A tyrosine on one of the target's strands, flanked by acidic residues, was the landmark of this site, where the heavy and light chains of an antibody Fv converged. The target was an AA1-like domain-containing protein from Cyanophyceae. All structures and statements about binding here came from computed predictions of the interface, not from measurement.

Target sequence: MLLNSQHKIGIFLSCLATTTALNMPIASANPLDFRLHNHTRYTIVRIQVSDSRNTNWGPNLIQGNPLRPGEDTNINFNGPVNWCLFDIKAVFSDGDYGEKYEVNLCQITDFYFNP

Starting Fv: VH: QVQLQESGPGLVKPSETLSLTCTVSGGSISSSNVFWGWIRQPPGKGLEWIGSIKGSRKKFYNPSLKSRVTISVDTSKNQFSLKMNSMTAADTAVYYCARLLLIRSEHFDMPSMHYLDYWGQGTLVTVSS VL: QSALTQPPSVSGAPGQRVAISCTGSSAGIFRNTKIHWYQQLPRTAPKLLIYGSNKRPSGVPDRFSGSQSGTSASLVITGLQPEDEADYFCQSVEASTDDQVFGTGTKVTVL

Modelled complex:
Amino acid sequence: MLLNSQHKIGIFLSCLATTTALNMPIASANPLDFRLHNHTRYTIVRIQVSDSRNTNWGPNLIQGNPLRPGEDTNINFNGPVNWCLFDIKAVFSDGDYGEKYEVNLCQITDFYFNP
Amino acid sequence: QVQLQESGPGLVKPSETLSLTCTVSGGSISSSNVFWGWIRQPPGKGLEWIGSIKGSRKKFYNPSLKSRVTISVDTSKNQFSLKMNSMTAADTAVYYCARLLLIRSEHFDMPSMHYLDYWGQGTLVTVSS
Amino acid sequence: QSALTQPPSVSGAPGQRVAISCTGSSAGIFRNTKIHWYQQLPRTAPKLLIYGSNKRPSGVPDRFSGSQSGTSASLVITGLQPEDEADYFCQSVEASTDDQVFGTGTKVTVL
């Protein structure tokens, strides 16, 4: 898979808010909320997500809860939405890391770390 | 081939503001997988990172200098700039601009590894009354 | 205080092997990602020599090699040449902040 995120889901967001309980992901209270997936074979120990206009990365959103191979976690936001572009950083237990800039969180519900 | 060239005054008075500009040629300053940085080297001493910028938005500053440093981008001129307030004799150094390259992580398909693959020639800035 | 410590100098005769260490400060708990190396010839700007701990850019001779284990890294020059006389700096990034950190520098002297 060439992309790190599920793109082109804007129509999907408007349809999914109301429907099935059996396979429904956790309902989003904020349009920016998304689920993070570790599809790598390495453990992620830090996840930082910041508004693309910010000069720093902010806090580790998975402090104390490493995201092991094959695991996923919810990233939740508070407050009104006035900006959609965010930067995402993941740090692995061996110190390797990756950064993706200007991810449109208004248009995705899932973000994937793929090998 | 990307090339970087520093420009600005070689002499600055104590307490004044240093202003330097780096002109980028052979590549776009708006390129998505790079940062643009400033590094300095006092005569006979080691290298010190001042700060870096991606586009006009994401900025990182050396914590010891953060209170007096501003880095900015002028995309229309393909340039980025350094301002450093309250200069003292301890700020006398050769100032370099550089490109910080992001390449694919070893573990997954996202950019990683901030290293400096192109450097300007450097410009000596002396702080003297 | 985060720092990368290098020996101030090393020396060798032409054809010999020299090694330069780069170690993170135990007090700074420097969580290095990968170590990069720069060569600075006299009166010139630094030039990238090794990136990603052990990778050589195009144009760097294979007598330069790098390795890394934990918070320590090494640059090795085999078959030392007179033109290798320079200052060598290691560099890393603090992964949580993207802060750039340079080593203290090592002067290599060719005898």

Numbering is sequential along each chain. The tyrosine, target Y97, met both heavy-chain CDR-H3 and light-chain loops, while CDR-H2 reached target D87 and the loop around N54. The starting Fv served as the first lead.

In trial 1, heavy-chain H114->K was predicted to diminish binding. The histidine had hydrogen-bonded to target E99, and the variant could not be placed reliably. Although lysine complements glutamate in charge, the position may have needed the compact ring's geometry.

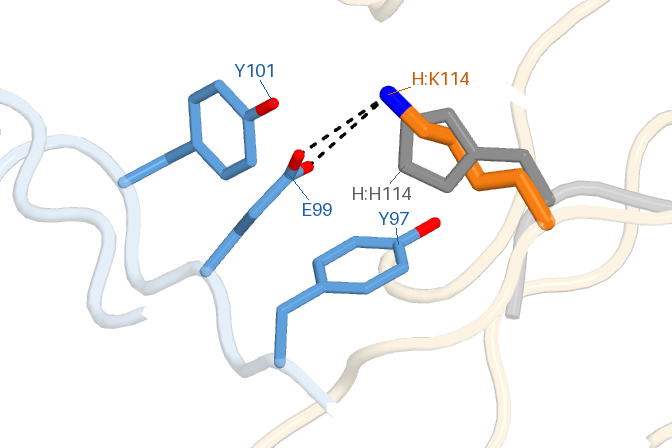
Heavy-chain H114->K near target Y97, E99 and Y101, with the old side chain gray, the new one orange and target residues blue. Each close-up shows one of several predicted models, with close polar atoms joined by dashes; the text counts only contacts that most of the models share.

Trial 2 combined heavy-chain S105->R + F108->Y, and predicted affinity decreased sharply. S105 had hydrogen-bonded to target D96, and F108 had nestled among target T40, A90, F92, Y97, G98 and F113. The new binding mode was uncertain. Either a bulky arginine or a hydroxyl in that largely nonpolar pocket could have been responsible.

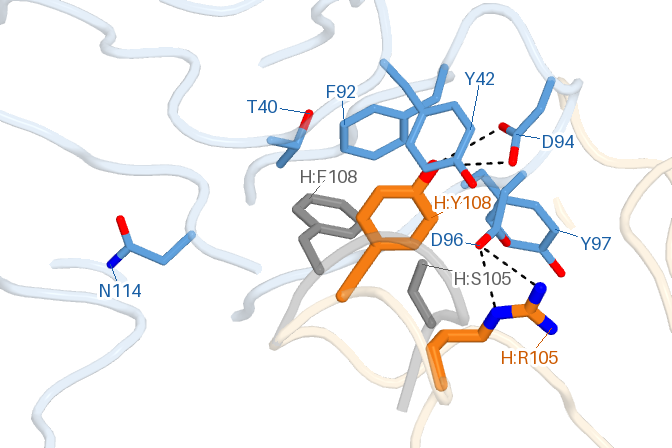
Heavy-chain S105->R + F108->Y among target T40, F92, D96 and Y97.

Heavy-chain K58->F, in trial 3, gave a large predicted loss. The lysine had formed a salt bridge with target D87 and hydrogen bonds to target S50 and the N54 backbone. Phenylalanine can supply none of these, which probably explains why no dependable complex emerged.

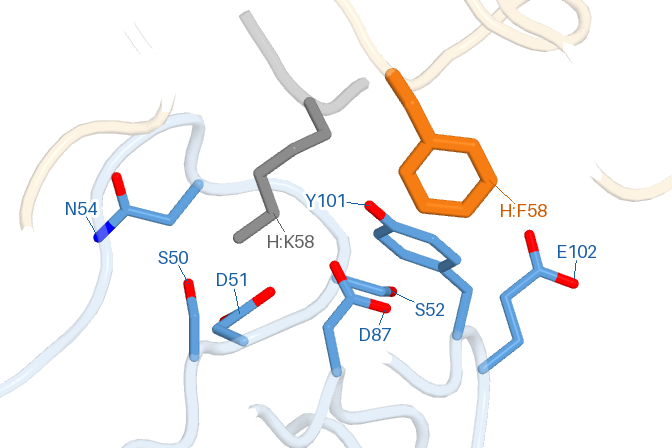
Heavy-chain K58->F beside target S50, N54 and D87.

With heavy-chain K58->Q + H114->K in trial 4, the modelled interface deteriorated severely. The swaps removed the side chains that had engaged target D87 and E99, and the placement was again doubtful. The loss exceeded that from H114->K alone, suggesting that a polar but neutral glutamine could not replace the charge at 58.

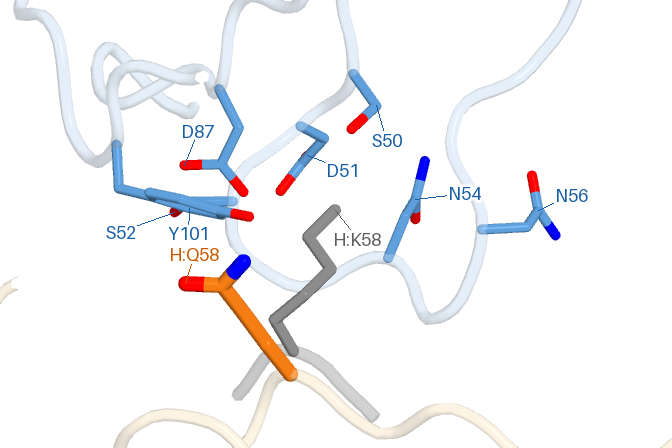
Heavy-chain K58->Q, laid onto the earlier design's pose, near target S50, N54 and D87.

Trial 5 tested heavy-chain F35->Y + R57->L + S112->R, and predicted binding was greatly reduced. F35 had rested against target Y101, R57 had paired with target E102, and S112 had touched target Y97 and hydrogen-bonded to its backbone. Without a trustworthy structure, the loss could not be traced to any one swap.

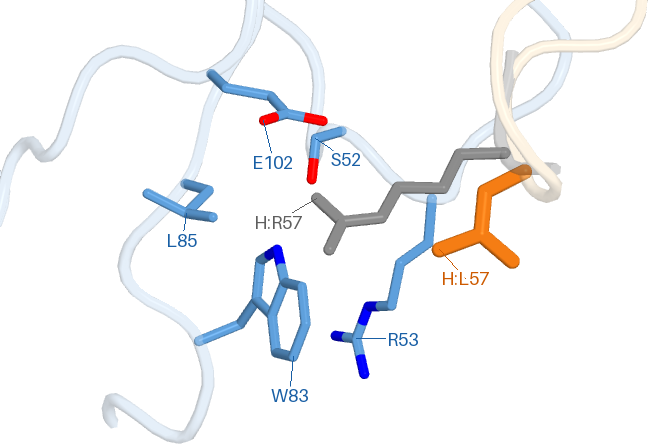
Heavy-chain R57->L, laid onto the earlier design's pose, near target S52, R53 and E102.

In trial 6, heavy-chain K58->P + S105->K + light-chain T33->L brought a predicted loss. The original residues had contacted target D87, D96 and Y97, respectively, and the new arrangement remained unresolved. Proline cannot form the lysine's salt bridge, a plausible cause, though the other swaps may have contributed.

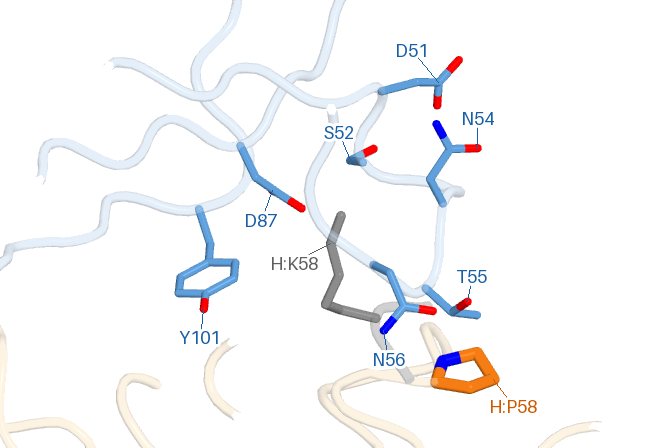
Heavy-chain K58->P beside target N54, T55 and D87.

Heavy-chain F60->W + light-chain S96->W, in trial 7, lowered predicted affinity. F60 had lain against target W57, while S96 had touched target R46 and hydrogen-bonded through its backbone to target Q48. The larger rings may have crowded these contacts, but the model was too uncertain to show it.

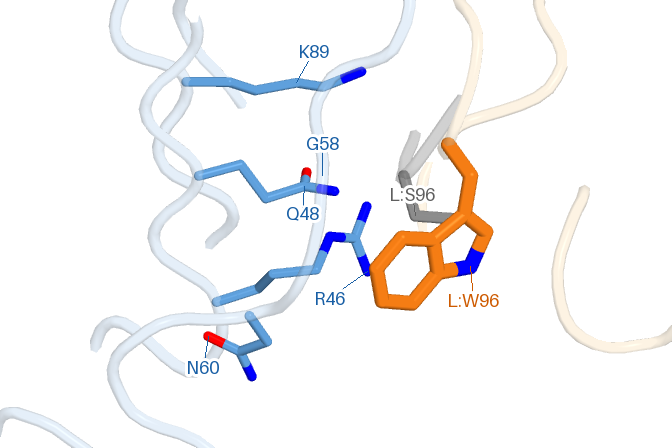
Light-chain S96->W near target R46, Q48 and K89.

Trial 8 introduced heavy-chain K54->I + M113->V and left predicted binding essentially unchanged. Isoleucine met target Y101 as the lysine had, and valine kept the backbone hydrogen bond to target Y97. Neither contact appeared to need the original side chain. The starting Fv remained the current lead.

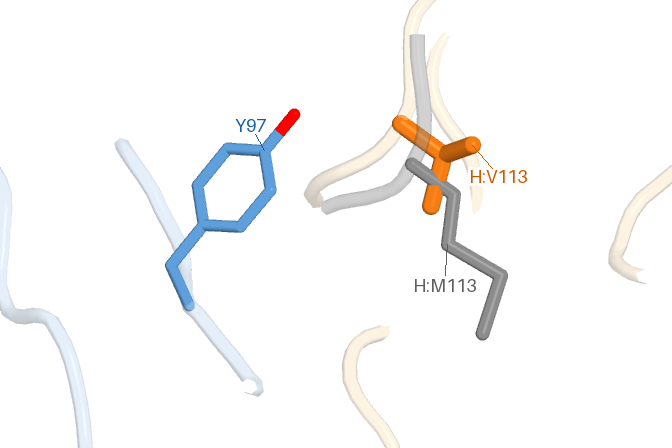
Heavy-chain M113->V beside target Y97.

For trial 9, heavy-chain H114->Y + light-chain S96->H, predicted binding was reduced. The light-chain histidine added a hydrogen bond to target R46. However, Y114 leaned on target Y97 instead of bonding to E99, and heavy-chain M113 lost its backbone bond to Y97. Together with trial 1, this suggested a preference for histidine at 114.

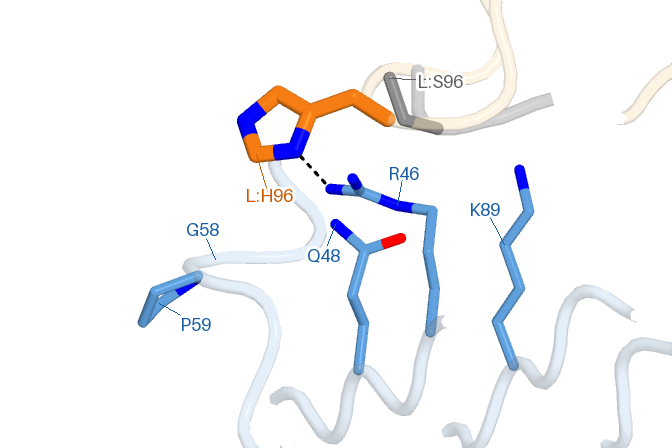
Light-chain S96->H near target R46 and Q48.

In trial 10, heavy-chain P111->L was predicted to boost binding greatly. The backbone hydrogen bond to target E99 persisted. Elsewhere, heavy-chain R57 and F60 gained contact with target R53 and T55, respectively, while heavy-chain D109 stopped packing against target N114. Local contacts did not explain the gain, but releasing proline's constraint may have let CDR-H3 settle better along the target strand. This variant became the current lead.

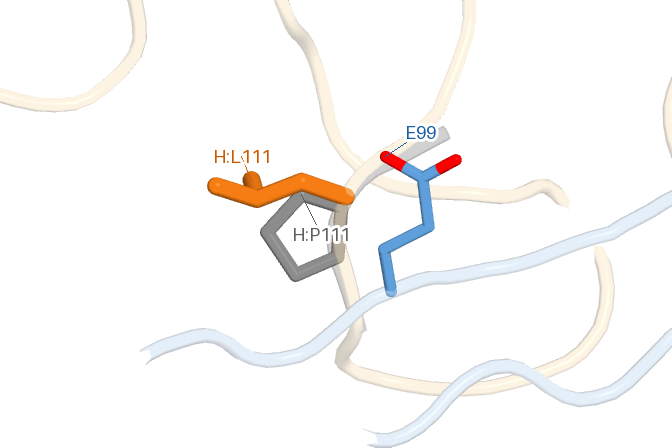
Heavy-chain P111->L beside target E99.

Trial 11 paired heavy-chain K59->R + light-chain E94->N, and the modelled interface deteriorated. Position 59 only grazed the target loop around T55, and position 94 had no persistent contact before or after. The effect seemed indirect: heavy-chain F60 lost target T55, and light-chain A95 and S96 lost their packing against target V91 and R46.

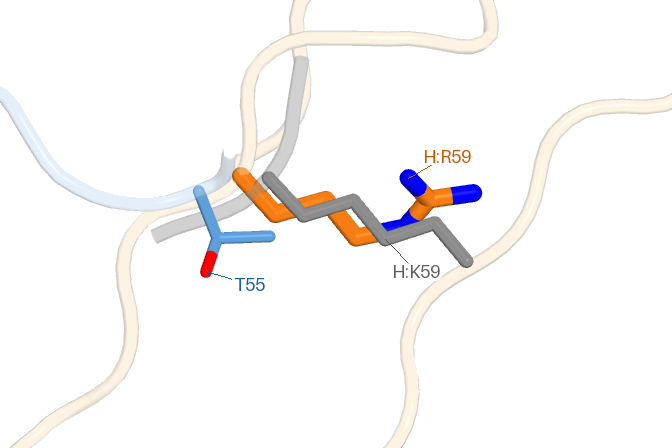
Heavy-chain K59->R near target T55.

With heavy-chain L102->V in trial 12, predicted affinity fell steeply. Leucine had only brushed target Y101, and valine made no lasting contact. Light-chain K34 gained target D96, but heavy-chain R57 and F60 lost their packing against target S52, R53 and T55. The leucine may therefore have supported the arrangement of the binding loops.

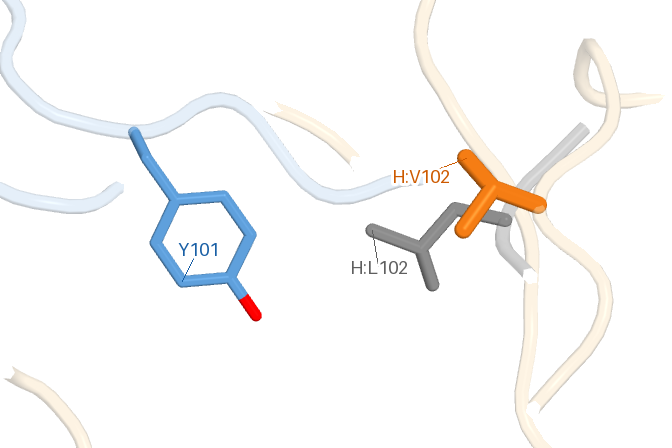
Heavy-chain L102->V near target Y101.

Heavy-chain F60->I + S105->V, in trial 13, produced a large predicted loss. Isoleucine scarcely reached target T55 and W57, which the phenyl ring had covered. Valine lacked the hydroxyl for serine's hydrogen bonds to target D96 and the Y97 backbone, and neighboring heavy-chain E106 also lost its backbone bond to D96. Either swap could have accounted for the result.

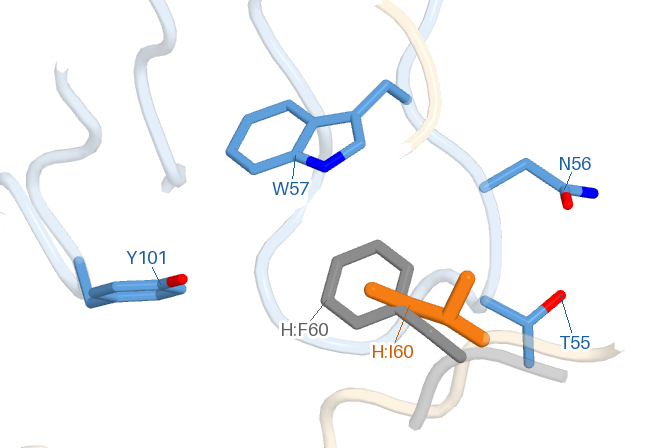
Heavy-chain F60->I near target T55, N56 and W57.

Trial 14 combined heavy-chain K54->R + H107->R + light-chain V93->F, and predicted affinity increased. R54 stayed against target Y101. R107 replaced histidine's hydrogen bonds with salt bridges to target D94 and D96, and F93 packed against target Y97, which valine had hardly reached. Heavy-chain K58 also gained contact with target T55, N56 and W57. Better charge pairing and aromatic packing were both plausible causes, though neither was isolated. All three swaps entered the current lead.

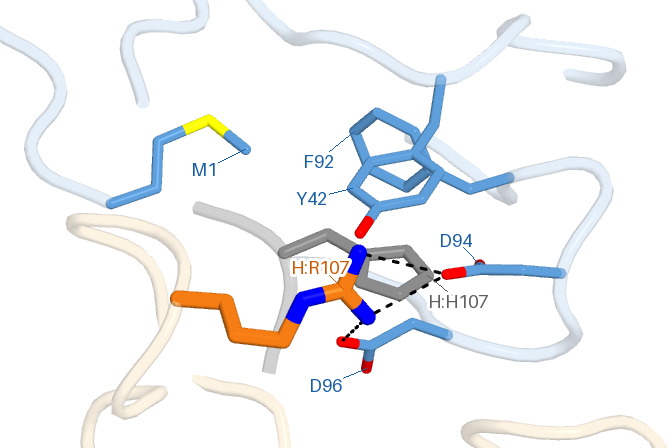
Heavy-chain H107->R among target Y42, F92, D94 and D96.

In trial 15, heavy-chain R57->I + light-chain F30->R made little difference to predicted binding. Position 57 still touched target R53, and position 30 still touched target D94 and G95, without forming a salt bridge. Heavy-chain K58 lost its bond to the target D51 backbone and its contact with N56. The swaps were not retained.

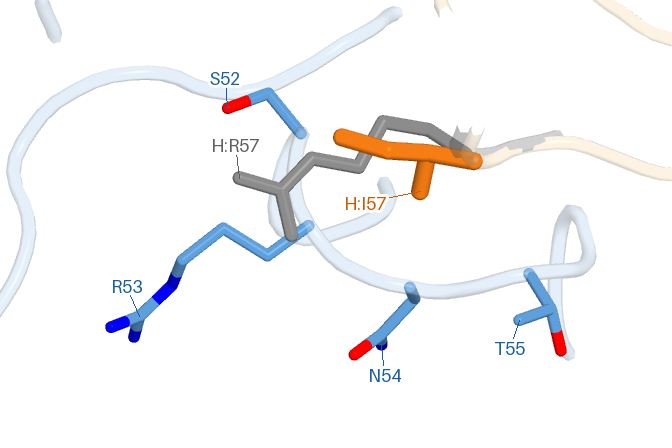
Heavy-chain R57->I near target S52, R53 and N54.

Heavy-chain F35->W + R57->Y, in trial 16, yielded a predicted gain. Tryptophan hydrogen-bonded to target Y101, something phenylalanine's ring could not do, and tyrosine took over the packing against target R53. Heavy-chain F60, R107 and F108 gained contact with target N56, F92 and A90, respectively, although heavy-chain H114 lost a backbone bond to target Y97. The new donor, or an aromatic face against the target's arginine, may have helped. Both swaps were carried into the current lead.

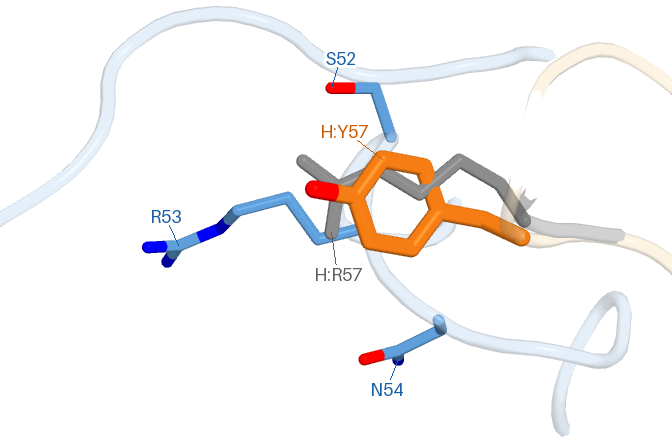
Heavy-chain R57->Y near target S52, R53 and N54.

Trial 17 made heavy-chain L102->E + light-chain N32->Y + S96->Y, and predicted binding was strongly reduced. L102, by then packed against target E99 and Y101, gave way to an acid that barely reached Y101 and may have been repelled by E99. Y32 forfeited asparagine's hydrogen bonds to target D94. Y96 added packing against target R46 and V91, which apparently did not compensate.

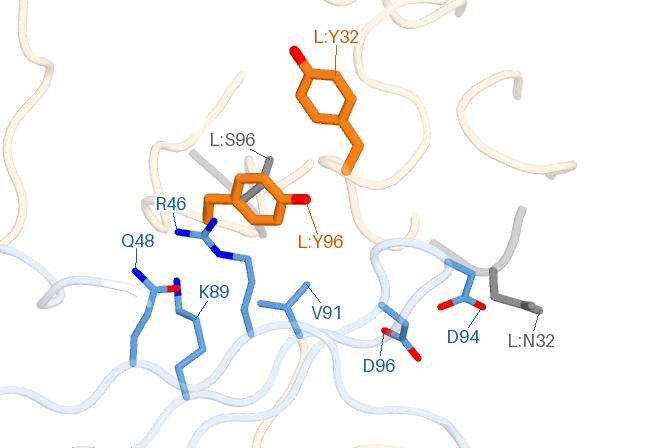
Light-chain N32->Y + S96->Y among target R46, V91, D94 and D96.

The best design overall came from trial 16 and carried heavy-chain F35->W + K54->R + R57->Y + H107->R + P111->L + light-chain V93->F. Its interface was modelled with confidence, and its predicted binding was far better than at the start.

Final Fv: VH: QVQLQESGPGLVKPSETLSLTCTVSGGSISSSNVWWGWIRQPPGKGLEWIGSIRGSYKKFYNPSLKSRVTISVDTSKNQFSLKMNSMTAADTAVYYCARLLLIRSERFDMLSMHYLDYWGQGTLVTVSS VL: QSALTQPPSVSGAPGQRVAISCTGSSAGIFRNTKIHWYQQLPRTAPKLLIYGSNKRPSGVPDRFSGSQSGTSASLVITGLQPEDEADYFCQSFEASTDDQVFGTGTKVTVL

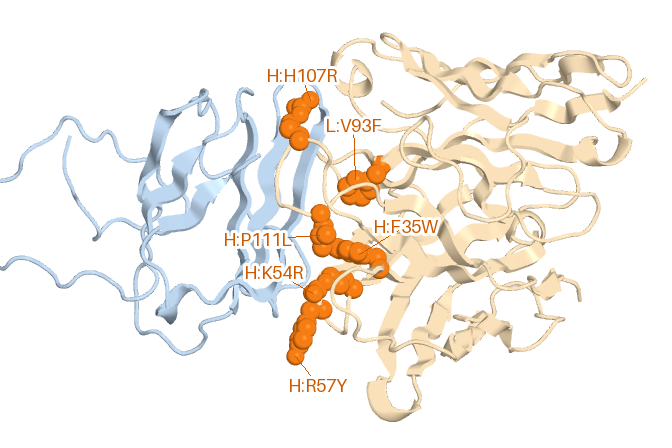
The final complex, with the target pale blue, the binder pale orange and side chains that differ from the start as orange spheres.

The predictions favored a CDR-H3 lying along the target strand from Y97 to K100. It carried heavy-chain F108 in the pocket by target F92, M110 against target I88 and F113, and H114 bonded to target E99. Leucine was preferred to proline at heavy-chain 111, the only gain isolated to a single swap, and to valine at 102. The target's acids were met by heavy-chain K58 at D87, heavy-chain R107 at D94 and D96, and light-chain N32 at D94. Aromatic side chains completed the interface: heavy-chain W35 at target Y101, Y57 at target R53 and F60 at target W57, with light-chain F93 at target Y97.

The predictions argued against removing the charge at heavy-chain 58, replacing histidine at 114 or shortening leucine at 102. With less certainty, because the swaps came in combination, they also disfavored an acid at heavy-chain 102, changes to heavy-chain F60, S105 or F108, and rings at light-chain 32 or 96.